Mutations in a nanobody modelled against a hexapeptide-repeat transferase

The surface covered by the nanobody lay across several short strands and adjoining loops of a hexapeptide-repeat transferase protein from Okibacterium fritillariae. It was largely polar, with acidic side chains and accessible backbone among a few basic and aliphatic residues. All structures and outcomes described here came from computation, and no affinity was measured.

Target sequence: MTLWIRAWGGNVGAGLTVERGATLRHPPSSGWDIGTAVYLGRNCILDIQPGAVLAIGSRTKIMHFVVIGAETRIEIGEDVQISEFSSVRDANHVIDSPVVIAKSGMKSSAISIGNDVWVGRGSAVLSGAKIESGAVVGANSVVNKGVDSDSIVAGAPARLLRKRQNR

Starting nanobody sequence: QVQLVESGGGLVQVGGSLRLSCVVSGSTFDRRAMGWYRQAPGKRREMVADITALGLANYAGSVKGRFTISRDNAKKTSYLQMNNVKPEDTGVYYCRLGFSSDYWGQGTQVTVSS

The two are predicted to dock like this:
Amino acid sequence: MTLWIRAWGGNVGAGLTVERGATLRHPPSSGWDIGTAVYLGRNCILDIQPGAVLAIGSRTKIMHFVVIGAETRIEIGEDVQISEFSSVRDANHVIDSPVVIAKSGMKSSAISIGNDVWVGRGSAVLSGAKIESGAVVGANSVVNKGVDSDSIVAGAPARLLRKRQNR
Amino acid sequence: QVQLVESGGGLVQVGGSLRLSCVVSGSTFDRRAMGWYRQAPGKRREMVADITALGLANYAGSVKGRFTISRDNAKKTSYLQMNNVKPEDTGVYYCRLGFSSDYWGQGTQVTVSS
């Protein structure tokens, strides 16, 4: 995968690990910037539109069955863990229109995830989410807006539970 | 092709302030993260701060609350504002473009004296 990403103009550091069944829905592009020692778990799906930006910092782990869908831009920092069955998507169907949803098109807003973030298994990170460094997202949560640094949030929609200590 | 030039280093007194700049030429600056790293003599290069293309900043614990990273995409420039400097901040400061890239500046010396 490293050679393939580079052949299409993408940037990737050493030590990329890709497990069986990982799928790219589109070819890589010059908008890809992947750090060193990144891990892509089994059956991950990278659904990155042509012209979209995907940035993944060093030592970040995208665990098994994670879907990352970018219409515009998804930035994920260093030392992040996106746990199994989570979704990170920067686009939604337009729903406030006179036509059926399937024909209403998409709108997108970039997602950014800082460093040292843990997204618990089965969570959804939605369009426009801004998750600051050190945040923790509990399992099966839905993040639809900003999460402040070192915050522990959970629920659908996610709400603050507490701050991390000794940071 | 792609060039990164640091400036603003020099001698600064303990407790003082200094602002470093990194100008990037020949690249897609606005799509990439920027980082600042430092290396003291005999030490490994360490991360000081980084900032994503969307402006999300991250800091090493040793500089939190004292240093501020920023970027000006129009000028293709990243800044590191160093406040309340300490002797352990002495070293060569390098800027970096992107996560995977080999694009580094040549470095600028910062020396903190009492």

Residues are numbered sequentially along each chain, without an antibody numbering scheme. In the starting model, the binder's CDR2 ran from target R73 and E75 across to N115 and S133, CDR3 lay against target D33 and its surroundings, and CDR1 reached target S30. A script chose the mutations, and each variant was built on and compared with the current lead, initially the starting design.

The variant F99S+S100Y, in CDR3, was much less likely to bind, by the model. Binder F99 had rested against target D33, A55, I56, G57 and E78, with a backbone hydrogen bond to D33. Binder S100 had touched target N11 and V12 and bonded to D33 through both backbone and side chain. The variant could not be placed with confidence, and since one side chain shrank as its neighbour grew, neither could be singled out.

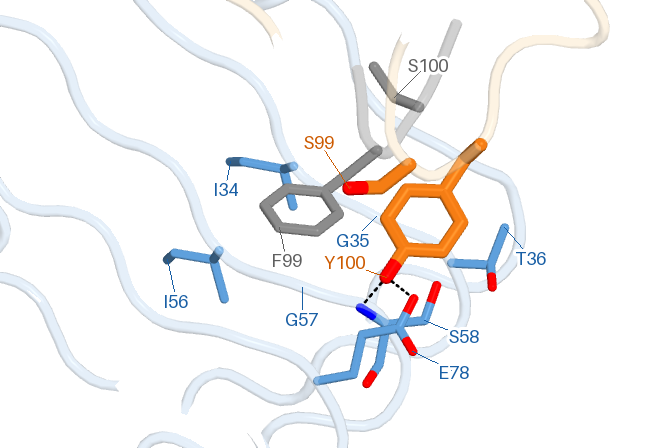
F99S+S100Y near target I34, G35, I56, G57 and E78, with old side chains in gray, new ones in orange and target residues in blue. In every panel, a dashed line is a polar contact in that particular model; the description keeps to bonds found in a majority of the models.

N58D, in CDR2, made predicted binding far less likely. The binder's asparagine had lain against target N115 and S133, hydrogen bonding to the backbone of the first and also to the second. Aspartate has nearly the same shape but carries a charge and cannot donate a hydrogen bond from its side chain. That may have mattered in this setting, although no reliable pose emerged to show it.

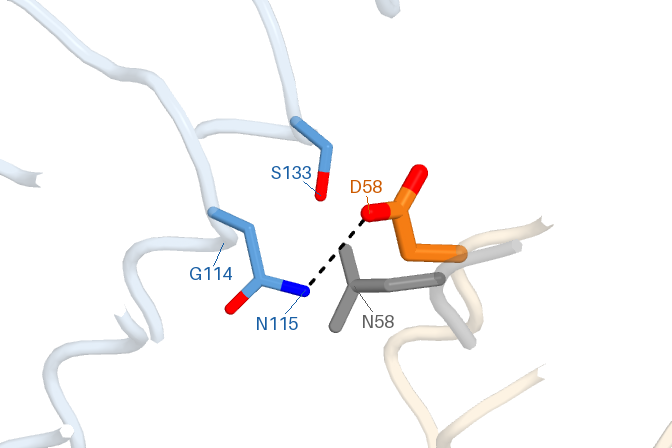
N58D beside target G114, N115 and S133.

With S100R, the model judged binding much less likely. Arginine might have been expected to pair with target D33, to which the binder's serine had bonded, but no convincing complex formed. The position beside target N11 and V12 may have offered too little room for so long a side chain.

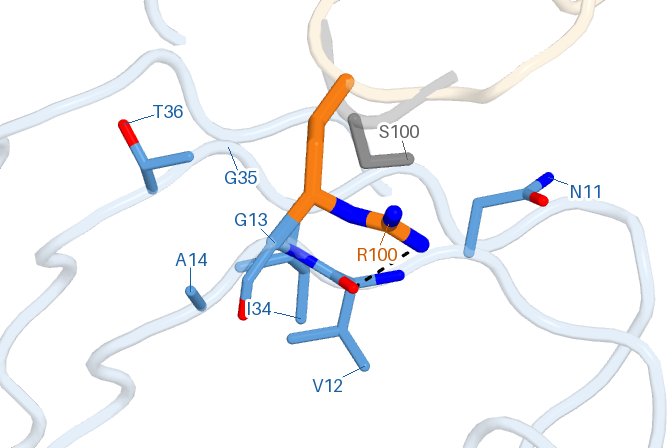
S100R among target N11, V12, G13, I34 and G35.

R31I, in CDR1, was more likely to bind, by the model, and became the current lead. Binder R31 had hydrogen bonded to the backbone of target S30, whereas isoleucine settled against target V53 and R73. The neighbouring binder residue, R32, took over the bond to S30 and also met target D33. The gain plausibly came from adding a hydrophobic contact while a second arginine preserved the polar one.

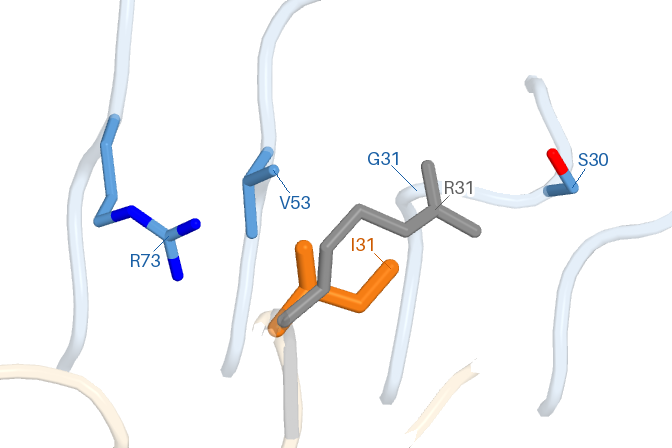
R31I with target S30, G31, V53 and R73.

On this new background, F99S+S100N was far less likely to bind in the prediction. The ring of binder F99 was removed from the patch around target I56 and G57, and binder S100, which had bonded to target D33 and touched N11, V12 and I34, was enlarged. Both replacements could form hydrogen bonds, yet the model found no dependable arrangement, leaving their separate effects unknown.

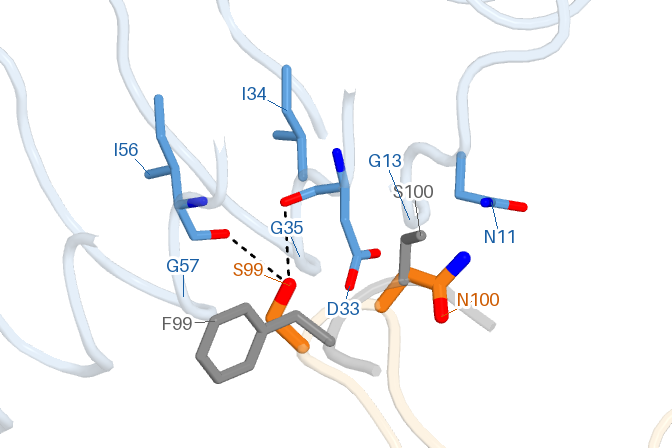
F99S+S100N near target N11, D33, I34, I56 and G57.

The CDR2 pair L54K+N58T also sharply lowered the modelled likelihood of binding. Binder L54 had lain on target R73 and E75, while binder N58 had touched target N115 and bonded to S133. Lysine would bring a positive charge near R73 as well as E75, and threonine has a shorter reach than asparagine. Either could have contributed, but the variant's position on the target was too uncertain to tell.

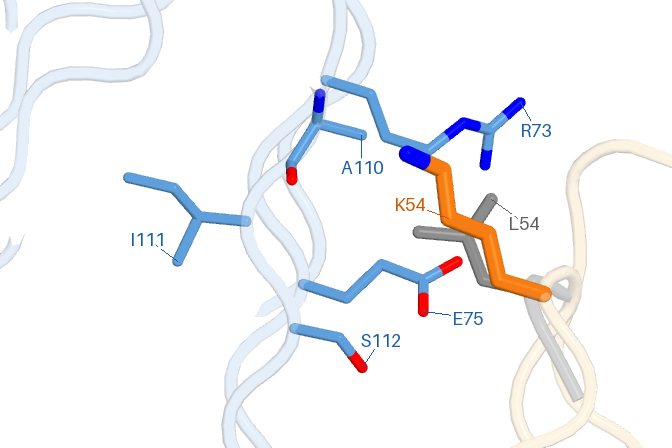
L54K, with the variant laid onto the earlier design's pose, beside target R73, E75, A110 and S112.

L56G left the nanobody much less likely to bind, according to the model. This CDR2 leucine had rested on target S112, K130 and E132, and glycine kept no persistent contact. Binder R32 also lost its hold on target S30 and D33, so the disturbance reached CDR1. Long charged side chains such as lysine and glutamate have nonpolar stems, and leucine probably supplied a fitting surface for them.

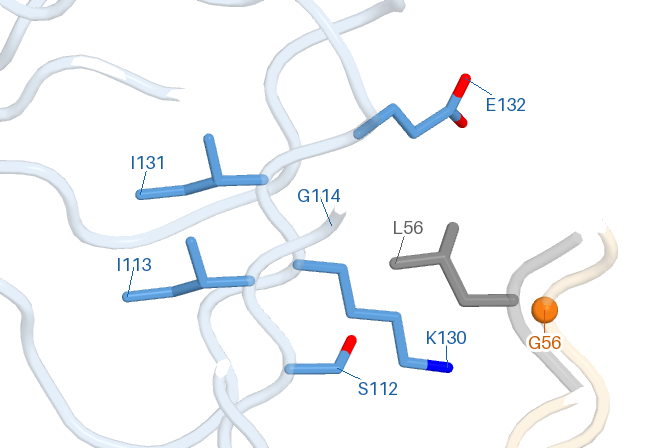
L56G facing target S112, I113, K130 and E132.

F99N raised the predicted likelihood of binding and was carried forward with R31I. Asparagine kept the backbone hydrogen bond to target D33 and still touched D33 and G57. It gave up the ring's wider packing but added side-chain hydrogen bonds to the backbone of target D33 and I56. An amide able to satisfy main-chain groups seemed to suit this patch better than an aromatic ring. The improvement came even though binder I31 lost its packing on target R73 and binder S100 its backbone bond to D33.

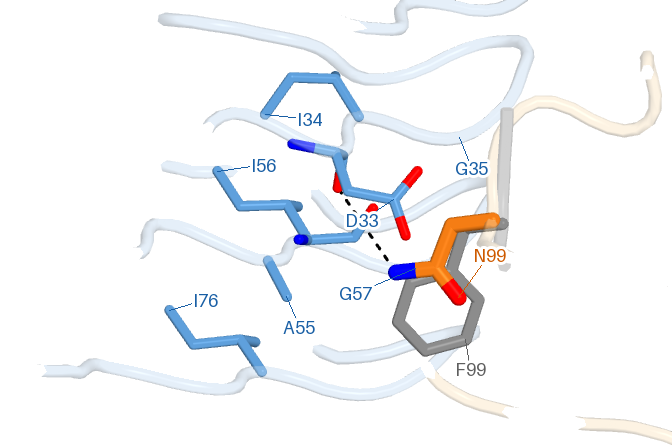
F99N with target D33, I34, A55, I56 and G57.

The variant S100Q was much less likely than this lead to bind, by the model. The binder's serine had touched target N11 and V12, but glutamine retained only N11. Elsewhere, binder R32 gained a salt bridge with target D33 and binder L54 reached target A110, without rescuing the result. The contacts did not fully explain so large a decline, though it again suggested that position 100 accommodated larger residues poorly.

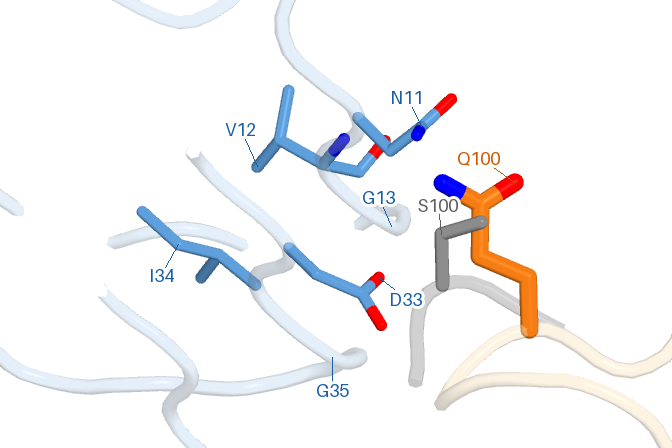
S100Q near target N11, V12, G13 and D33.

For N99I+S100N, binding was predicted to be far less likely. Isoleucine could not make the side-chain hydrogen bonds that binder N99 had formed with the backbone of target D33 and I56, and asparagine added bulk where binder S100 had met target N11 and V12. Both were plausible costs, but no trustworthy pose was obtained and their shares could not be separated.

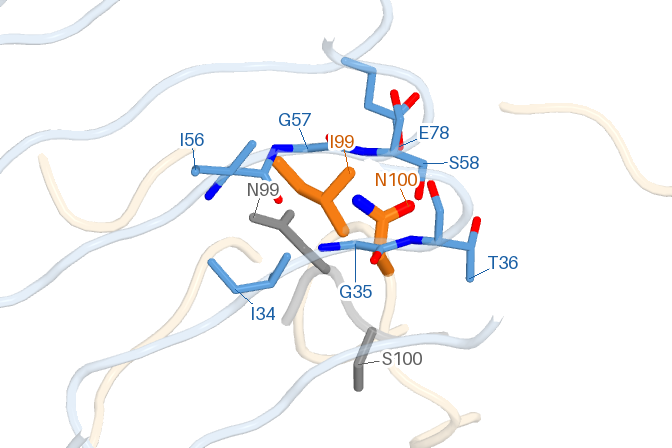
N99I+S100N, laid onto the earlier design's pose, near target I34, G35, I56 and G57.

T52Y, in CDR2, was about as likely to bind as the current lead, by the model, and was not retained. Binder T52 had touched and hydrogen bonded to target E75. Tyrosine dropped that bond but spread across target A55, E75 and G77. Binder L54 gained contact with target A110, while binder N99 lost contact with target G57. The changes appeared to balance, suggesting that this site had room for a large residue and could do without the threonine's bond.

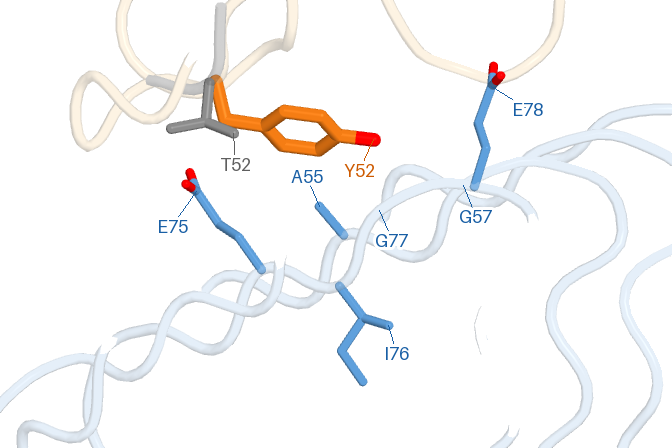
T52Y against target A55, E75, I76 and G77.

R32E+L54F was judged much less likely to bind. Binder R32 had bonded to the backbone of target S30 and lain against D33, so glutamate would have put one negative charge near another. Phenylalanine meanwhile replaced the leucine on target R73 and E75 with a larger, stiffer group. Repulsion and poor fit were both possible, and the model offered no credible complex in which to distinguish them.

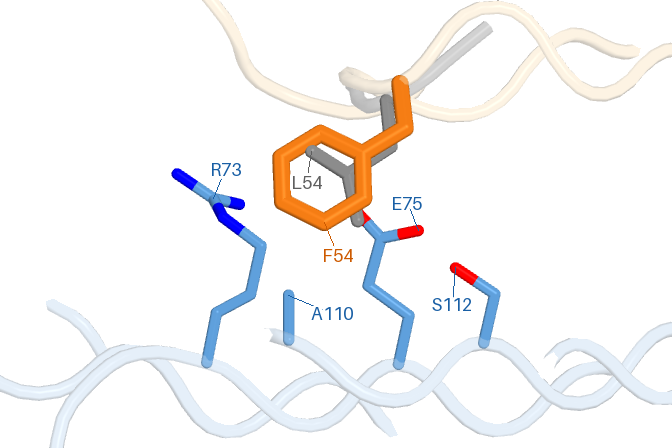
L54F, with the variant laid onto the earlier design's pose, near target R73, E75, A110 and S112.

L56W considerably reduced the modelled chance of binding. In the current lead, binder L56 only grazed target S112, I113, G114, I131 and E132. Tryptophan found target K130, but the backbone hydrogen bond from binder A53 to target E75 disappeared, as though the large ring had displaced CDR2. Taken with the glycine result, this pointed to a preference for a side chain of intermediate size.

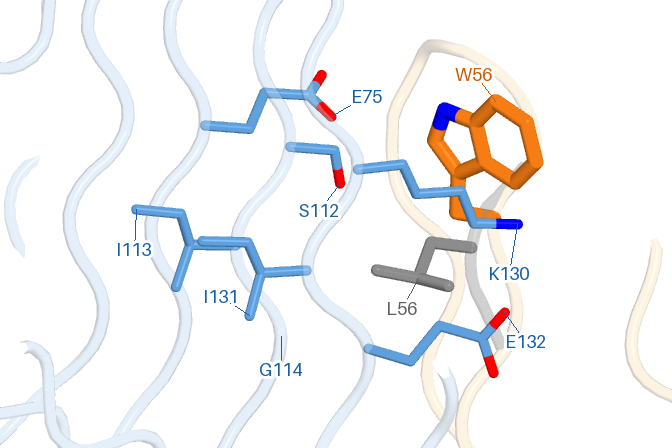
L56W beside target S112, I113, K130 and E132.

With S100W, the nanobody was far less likely to bind, by the model. The serine's small contact with target N11 and V12 gave way to no well-defined pose at all. Arginine, glutamine and tryptophan had each fared badly as single mutations despite their different chemistry, which made size the simplest shared explanation.

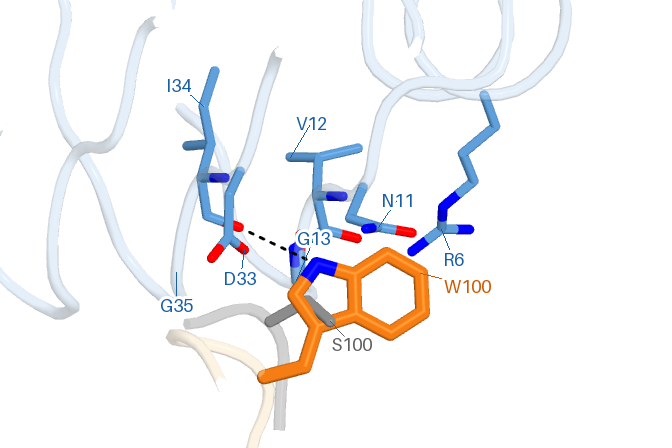
S100W among target N11, V12, G13, D33 and I34.

The model rated L54P much less likely to bind. Besides resting on target R73 and E75, binder L54 had made a backbone hydrogen bond to E75. Proline lacks a backbone NH and restricts the shape of a loop, so it may have disrupted both the bond and the packing. This remained an inference, since the variant had no settled placement.

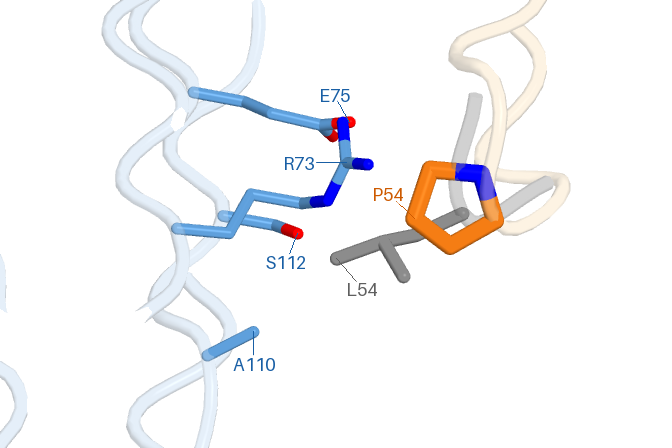
L54P, laid onto the earlier design's pose, with target R73, E75, A110 and S112.

T52M+N58D was more likely to bind, by the model, and replaced the current lead. Methionine gave up the threonine's hydrogen bond to target E75 and packed along E75 and I76. Binder D58 touched target N115 and S133, bonded to N115 rather than S133, and formed a salt bridge with target R167. Binder L56 regained target K130, although binder K64, in the framework, came near the like-charged R167. N58D alone had fared very badly in the starting design, so its effect evidently depended on context. That context now included R31I and F99N as well as T52M, and neither member of the pair could be credited separately.

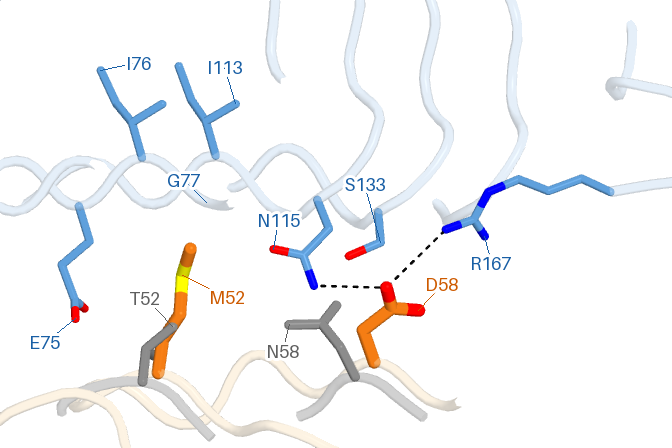
T52M+N58D with target E75, I76, N115, S133 and R167.

This design, carrying R31I, T52M, N58D and F99N, was the best overall. Its interface was predicted with confidence, and by the model it was far more likely to bind than the starting nanobody.

Final nanobody sequence: QVQLVESGGGLVQVGGSLRLSCVVSGSTFDIRAMGWYRQAPGKRREMVADIMALGLADYAGSVKGRFTISRDNAKKTSYLQMNNVKPEDTGVYYCRLGNSSDYWGQGTQVTVSS

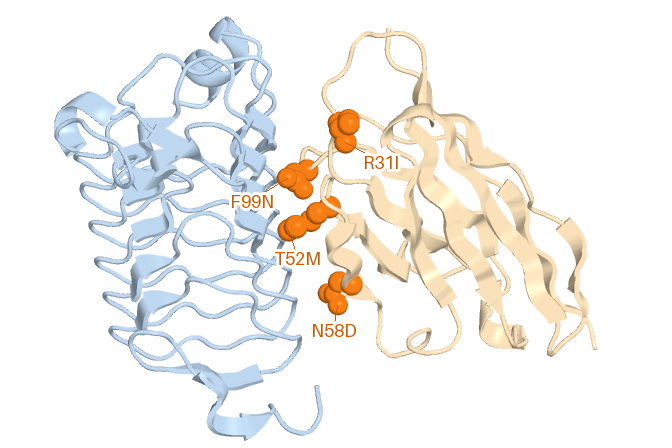
The whole final complex, with the target in pale blue, the binder in pale orange and side chains that differ from the start as orange spheres.

Overall, the predictions favored a binder anchored by CDR3 around target D33 and by CDR2 along target E75. In CDR3, they favored asparagine at 99, bonding to the backbone of target D33 and I56, with a small serine at 100 beside target V12. In CDR2, they favored keeping the backbone bonds from binder A53 and L54 to target E75, and leucines at 54 and 56. Methionine at 52 and aspartate at 58, the latter reaching target R167, were supported only together and on the improved background. In CDR1, isoleucine was preferred to arginine at 31, and binder R32 ended in a salt bridge with target D33, as did binder R96 with target E78. The changes to avoid, by the model, were larger residues at 100, proline at 54, and glycine or tryptophan at 56, with a charge reversal at 32 suspect but never tested alone.